Fitting a nanobody to ribosomal protein bS20

The target, the bacterial small ribosomal subunit protein bS20, poses a mixed chemical problem. Its helical face is studded with lysines and arginines, with serines, alanines and hydrophobic side chains in between. A binder has to negotiate charge, hydrogen bonding and shape on the same stretch of surface.

Target: MANHASAIKRHKQSEKRRERNTSVKSTVRTAVKKVKDAVAAGKADEAKTSLSNAVSELGKAASKGVIHRNNASRKAARLSKLVNEKAK

Starting nanobody: EVQLVESGGGLVQAGGSLRLFCAASGFTLSSYPVAWLRQAPGKRREWVALITTLGIAGYADSVKDRFTISRDNAKNTVSLQMNSLKPEDTAIYFCARADEDGNELWGQGTQVTVSS

A model of the two together, with the target as the first chain:
Amino acid sequence: MANHASAIKRHKQSEKRRERNTSVKSTVRTAVKKVKDAVAAGKADEAKTSLSNAVSELGKAASKGVIHRNNASRKAARLSKLVNEKAK
Amino acid sequence: EVQLVESGGGLVQAGGSLRLFCAASGFTLSSYPVAWLRQAPGKRREWVALITTLGIAGYADSVKDRFTISRDNAKNTVSLQMNSLKPEDTAIYFCARADEDGNELWGQGTQVTVSS
């Protein structure tokens, strides 16, 4: 059984990891929202630029293990389709 | 039979360049976003770059400005130009096709070794 000091250390380390993961997820959500907002506003150039940034943020999150690679791939494919359909 | 085959790997000195190719057979690669990933010894597979169906690219921070992903629809290929290579770029490189459901198709990978 873990003693009191070990339990506190494990909690602090878990809390730090959770905070970083939340920050990475928030960055991804913001990047995805920017793509969707640009598409909705009919801003084709902005949508393409935002898509490039969102793809990069999805890839970084997957590399850090914050989201699963399949989730990142699915979101990238769906965003790409959205931008492509509205650009034409 | 649907498959992806990576090629172009090899041994190169630090500071050198290599160009990797991802060739598709059995389907049209230009209809999908395509990613490059790599796996170094003792490390998790990490995402390197992705090119969308529009030709818009995204890169991992560690390779940004050194690597360029591009597609050649006439040859049904995607390529990764790797410049200013570092020993930390040593890995097996894989290409993968992504669809909107998150299903991936992978090749066997190609080894890139960068000596100092």

All structures and binding effects here are computed, and none has been tested experimentally. Residues are numbered sequentially along each chain, without an antibody numbering scheme. Each round mutates the binder and compares it with the reference, the best design so far.

1. Q: Ala98 in CDR3 rests against target Ser73. Is the binder predicted to bind better with A98G? A: No, about the same, so the reference stays. Glycine only grazes Ser73, while binder Trp47 picks up contact with target Lys60. The methyl group seems dispensable in this setting.

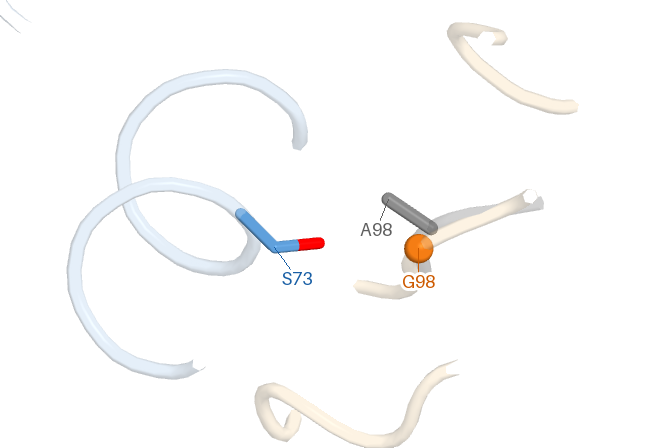
A98G beside target Ser73, with the old side chain gray, the new one orange and the target blue, as in every close-up. The close-ups each come from a single predicted structure, whose polar contacts are dashed; a bond that most other predictions lack is treated as absent in the text.

2. Q: In CDR2, Leu50 meets target Val55, and Thr52 meets target Leu51 and Ser80. Which way do L50Y and T52R together shift predicted affinity? A: Downward, and the reference stays. The variant has no reliable modeled pose. Both side chains grow and may crowd the helices, but their effects cannot be separated.

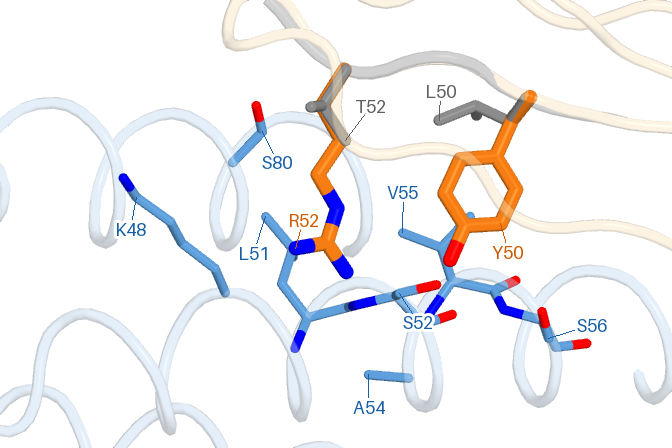
L50Y and T52R overlaid on the reference pose, near target Leu51, Val55 and Ser80.

3. Q: Gly58 in CDR2 skims target Ser52, Val55 and Ser56. Glu104 in CDR3 forms a salt bridge with target Arg69 and a hydrogen bond to Ser73. With G58A and E104Q, is binding predicted to drop? A: Yes, and both are discarded. No dependable complex emerges. Glutamine cannot supply the charge for the salt bridge, though the added methyl at 58 could also contribute.

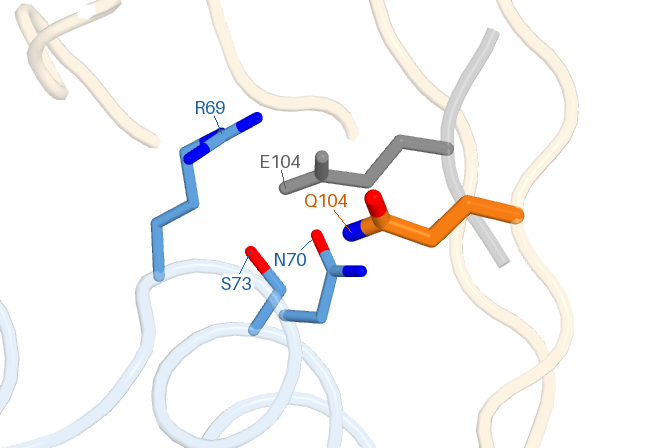
E104Q near target Arg69, Asn70 and Ser73.

4. Q: Glu104 pairs with target Arg69. Does E104K alone improve predicted binding? A: No, it is worse, and Glu104 stays. The binder's placement becomes uncertain. Reversing the charge probably replaces attraction to Arg69 with repulsion, on a face that is already strongly positive.

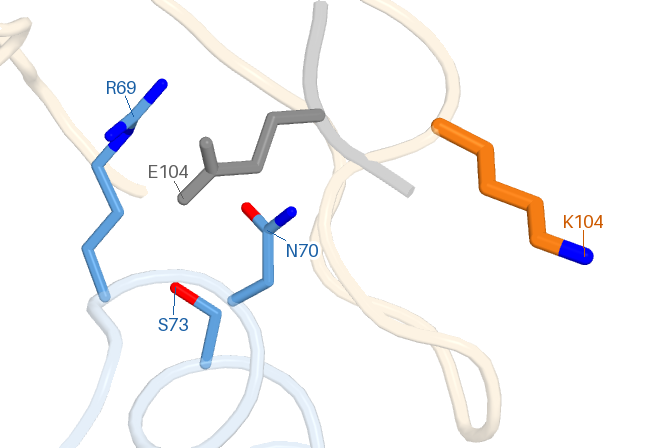
E104K near target Arg69, Asn70 and Ser73.

5. Q: Thr52 lies against target Leu51 and Ser80. In which direction is T52Q expected to move affinity? A: Down, so threonine is kept. The modeled binder finds no convincing position. Glutamine, like the arginine tried earlier, is long and polar, and this spot may only have room for something compact.

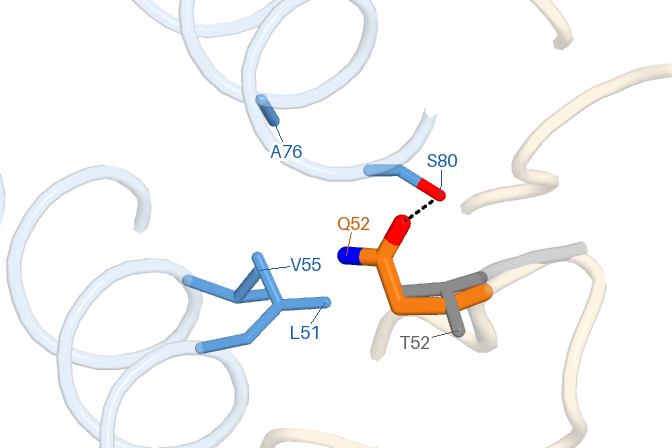
T52Q among target Leu51, Val55, Ala76 and Ser80.

6. Q: Leu54 in CDR2 contacts target Val83 and Asn84. Suppose L54F is introduced: does predicted binding fall? A: No, it stays level, and the reference is unchanged. The ring keeps those partners and also reaches target Leu51 and Ser80. Touching more surface brings no clear gain, perhaps because leucine already covers the useful hydrophobic area.

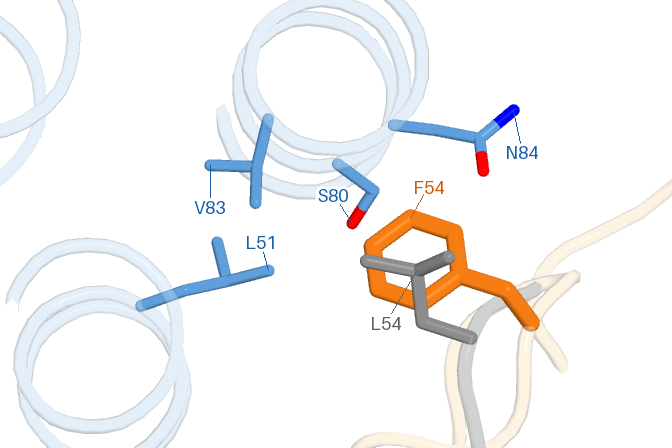
L54F with target Leu51, Ser80, Val83 and Asn84.

7. Q: Tyr59 in CDR2 hydrogen-bonds through its backbone to target Ser56, and Asp99 in CDR3 brushes target Ser73, Arg74 and Ala77. Are Y59D and D99P together predicted to bind better? A: No, worse, and neither is kept. There is no trustworthy pose to inspect. Proline could distort CDR3, or losing the tyrosine ring could unsettle the backbone at 59.

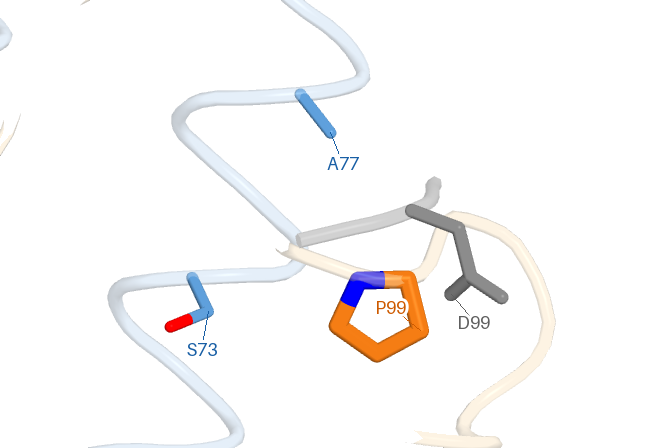
D99P near target Ser73 and Ala77.

8. Q: Pro33 in CDR1 sits on target Ala77, and Leu50 on target Val55. Where do P33N and L50I send predicted affinity? A: Sharply upward, and this becomes the reference. Asn33 hydrogen-bonds to target Ser80 and the backbone of Ala76, while Ile50 keeps the Val55 contact. Elsewhere, binder Thr53 gains a hydrogen bond to target Asn84, binder Trp47 and Glu100 settle against target Lys60 and Arg78 respectively, and binder Ala98 eases off target Ser73. Asparagine offers polar bonds that proline's ring cannot, an appealing explanation, but the gain belongs to the pair.

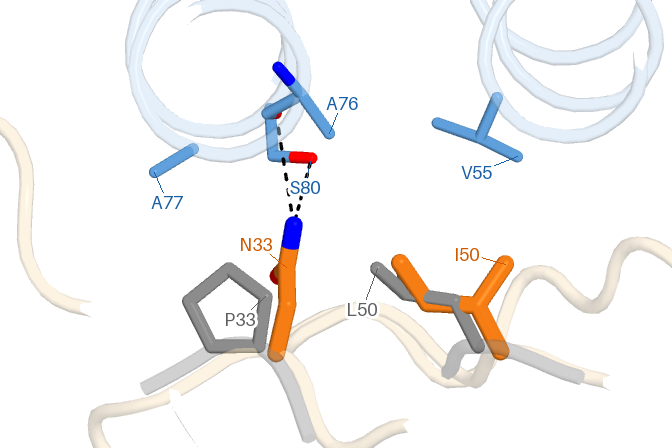
P33N and L50I with target Val55, Ala76, Ala77 and Ser80.

9. Q: Ala98 now only grazes target Ser73 and Ala77. If A98G is made in this reference, is binding predicted to drop? A: No, it rises, and Gly98 is carried forward. Glycine has little contact with Ser73, and binder Glu104 trades its hydrogen bond to that serine for packing. The contacts do not readily explain the gain. Extra room or flexibility may help CDR3 settle, though only in this background, since the same mutation was neutral in round 1.

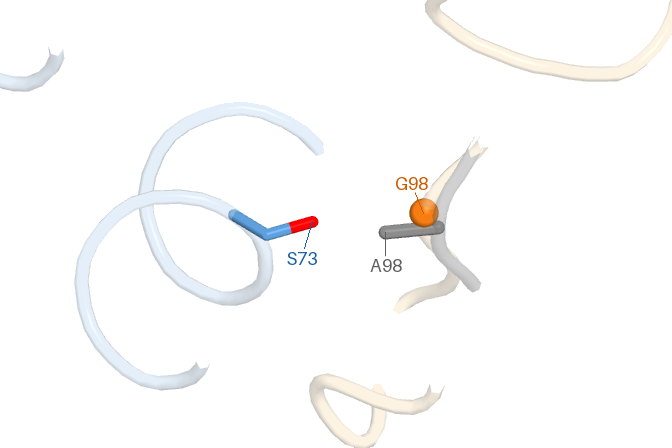
A98G beside target Ser73.

10. Q: Leu54 touches target Val83 and Asn84, while Glu104 lies against target Ser73 and pairs with Arg69. Do L54Y and E104A give better predicted binding? A: No, far worse, and the reference stands. No credible pose is found. Since phenylalanine was tolerated at 54, removing the charge at 104 is the likelier cause, although tyrosine's hydroxyl is not tested alone.

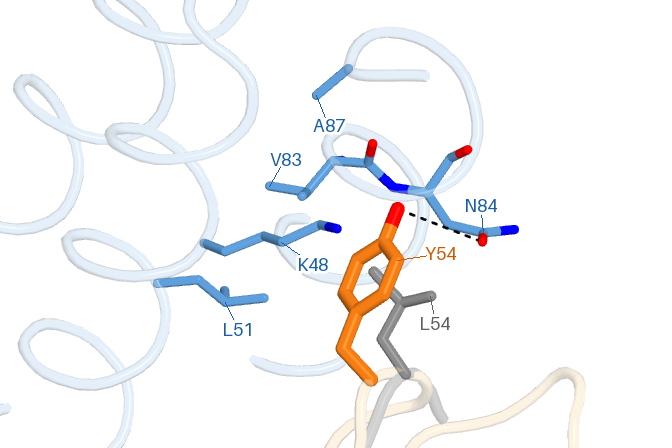
L54Y near target Leu51, Val83 and Asn84.

11. Q: Asn33 bonds to target Ser80 and the Ala76 backbone, and Ile56 in CDR2 leans on target Lys48 and Ser52. Which way should N33I with I56D move computed affinity? A: Steeply down, so both are dropped. The complex cannot be modeled with confidence. Isoleucine's side chain cannot hydrogen-bond, and aspartate puts a charge where hydrocarbon was packing. Either could be costly.

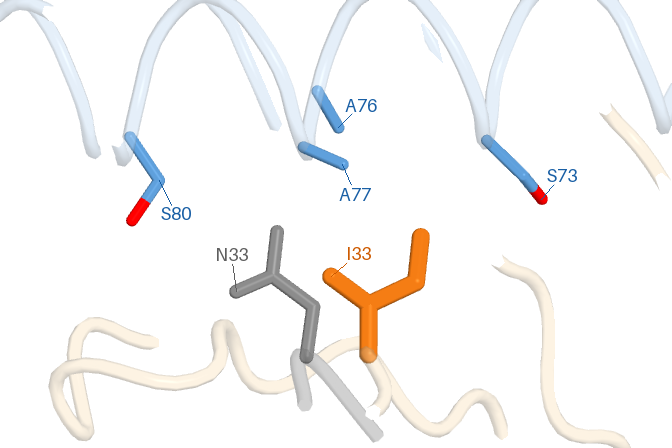
N33I near target Ala76, Ala77 and Ser80.

12. Q: Thr53 in CDR2 hydrogen-bonds to target Asn84. Assuming T53I, is binding expected to weaken? A: No, it is predicted to strengthen, and Ile53 joins the reference. The hydrogen bond gives way to packing against target Ser80 and Asn84. Isoleucine keeps threonine's branched shape and adds nonpolar surface, which may be worth more than a bond that water can also provide.

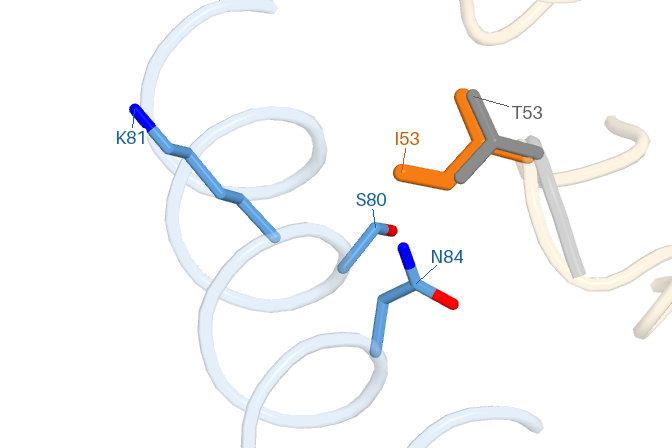
T53I beside target Ser80, Lys81 and Asn84.

13. Q: Asn33 hydrogen-bonds to target Ser80 and the backbone of Ala76. Is N33D predicted to bind better? A: No, much worse, and Asn33 stays. Aspartate keeps the Ser80 bond but loses the one to Ala76. Binder Asp101 also loses its salt bridge with target Arg78, and new packing by binder Thr52 and Glu100 does not compensate. Asparagine's amide probably donates a hydrogen to the Ala76 carbonyl, which a carboxylate cannot do. Even on a positive target, an acid needs the right neighbors.

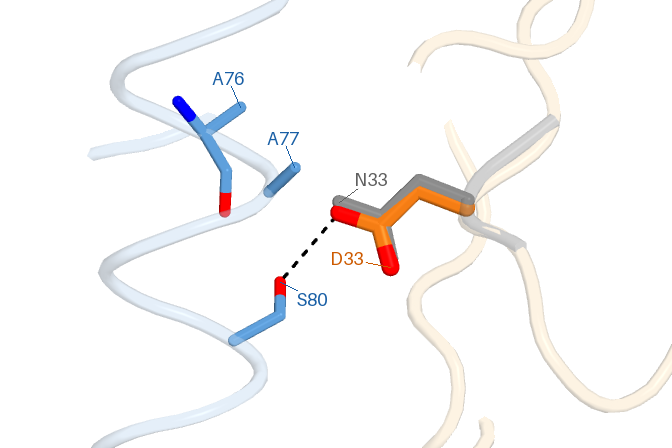
N33D with target Ala76, Ala77 and Ser80.

14. Q: Leu54 now covers target Ser80, Val83 and Asn84. In which direction does L54I shift predicted affinity? A: Neither, so leucine remains. Isoleucine swaps Ser80 for target Leu51, and binder Ile56 moves from target Lys48 to Leu51. As with phenylalanine, this patch appears to accept different hydrophobic shapes.

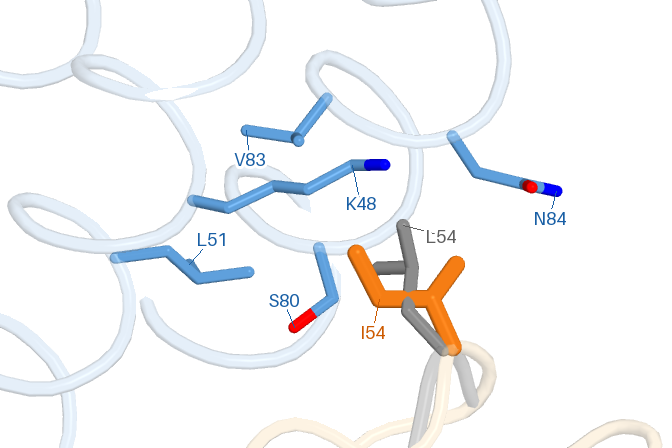
L54I among target Leu51, Ser80, Val83 and Asn84.

15. Q: Gly102 in CDR3 makes a backbone hydrogen bond to target Asn70. Given G102E, is a drop in binding predicted? A: Yes, a large one, and glycine is retained. The pose is no longer well defined. Although target Arg74 is nearby, the loop may need a backbone shape, or a closeness to Asn70, that a side chain prevents.

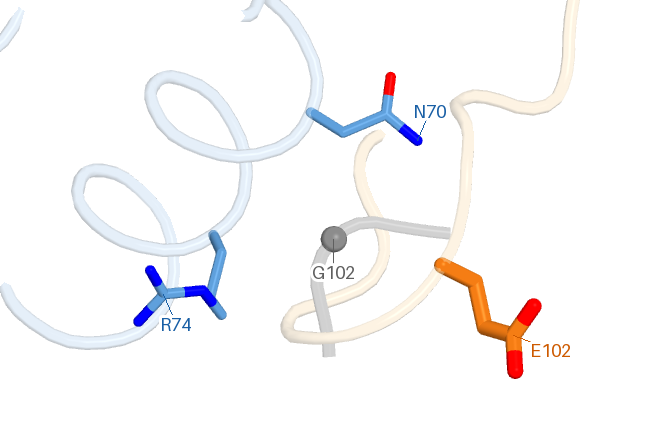
G102E overlaid on the reference pose, near target Asn70 and Arg74.

16. Q: Asn33 bonds to target Ala76 and Ser80, and Glu104 contacts target Arg69 and Ser73. Does combining N33T and E104T improve predicted binding? A: No, it is far worse, and the reference holds. No reliable arrangement appears. Threonine is probably too short to stand in for the amide at 33, and it lacks the charge at 104, but the blame cannot be divided.

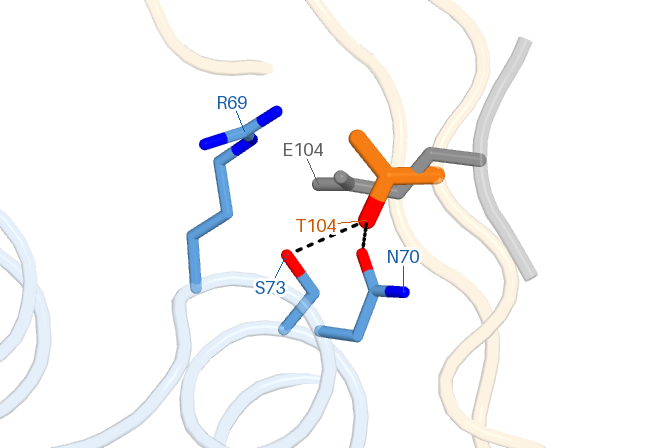
E104T near target Arg69, Asn70 and Ser73.

17. Q: Gly98 makes only glancing contact with target Ser73 and Ala77. Which way is G98V expected to shift affinity? A: Strongly downward, so Gly98 stays. Valine presses on Ser73, while binder Trp47, Ile53 and Glu100 lose their packing against target Lys60, Ser80 and Arg78, respectively. The branched side chain may act as a wedge, consistent with glycine matching or beating alanine here.

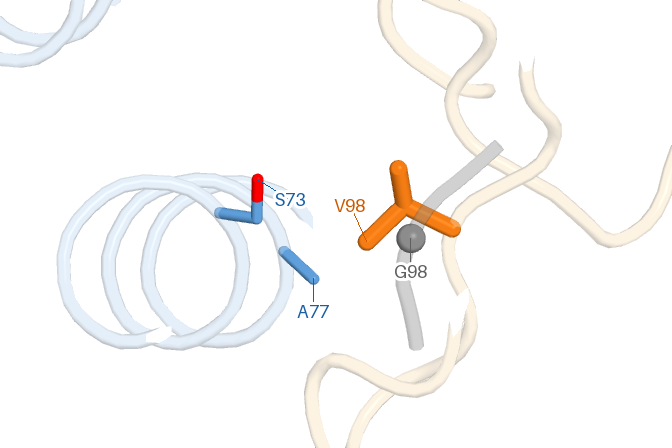
G98V beside target Ser73 and Ala77.

18. Q: Gly55 in CDR2 has no lasting contact with the target. Suppose G55S is made: does predicted binding drop? A: No, it holds level, and the reference is unchanged. Serine finds no steady partner either, which probably explains the lack of effect.

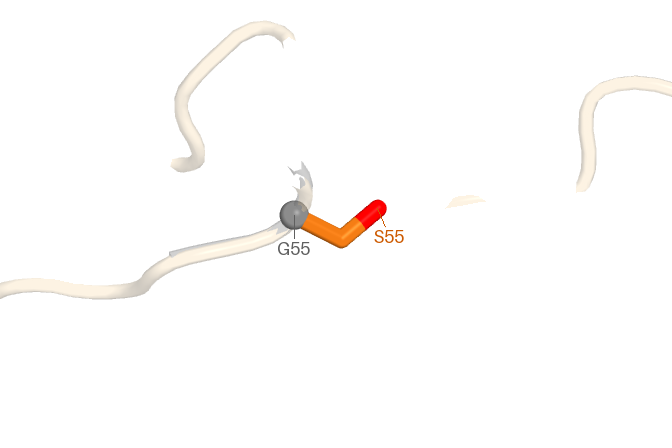
G55S, with no target residue close enough to draw.

The best design carries P33N, L50I, T53I and A98G, and is predicted to bind far better than the starting nanobody, with a confidently modeled interface.

Final nanobody: EVQLVESGGGLVQAGGSLRLFCAASGFTLSSYNVAWLRQAPGKRREWVAIITILGIAGYADSVKDRFTISRDNAKNTVSLQMNSLKPEDTAIYFCARGDEDGNELWGQGTQVTVSS

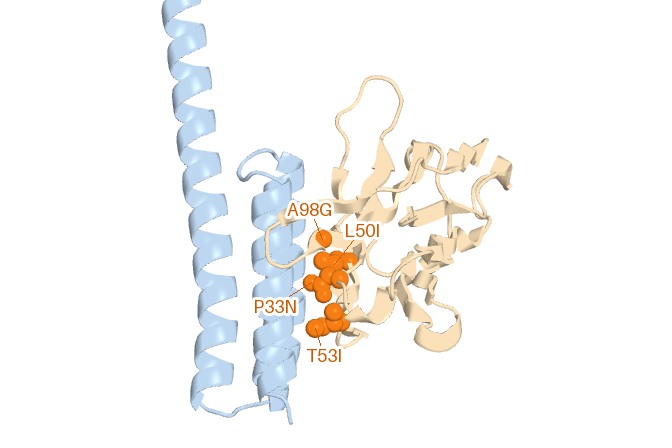
The final complex, with the target pale blue, the binder pale orange and the mutated side chains as orange spheres.

So what does this target want? The predictions favor a neutral amide at binder position 33, bonding to target Ser80 and the Ala76 backbone. In CDR2 they favor compact Thr52 amid hydrophobic side chains: Ile50 on target Val55, Ile53 and Leu54 around target Ser80 and Asn84, and Ile56 on target Lys48 and Ser52. Position 54 accepts leucine, isoleucine or phenylalanine.

The models also favor acids that face basic partners. Binder Glu104 pairs with target Arg69, and every variant replacing it fares worse. Binder Asp61, Glu100 and Asp101 pair with target Lys60, Lys81 and Arg78, respectively. Those acids, the framework tryptophans at 47 and 106, and the backbone bond from Ala57 support the modeled interface but are never tested by mutation.

Finally, the predictions favor glycine at binder positions 98 and 102. They argue against bulk there, against long side chains at 52, against a positive charge at 104, and against adding an acid at 33 or 102 simply because the target is basic.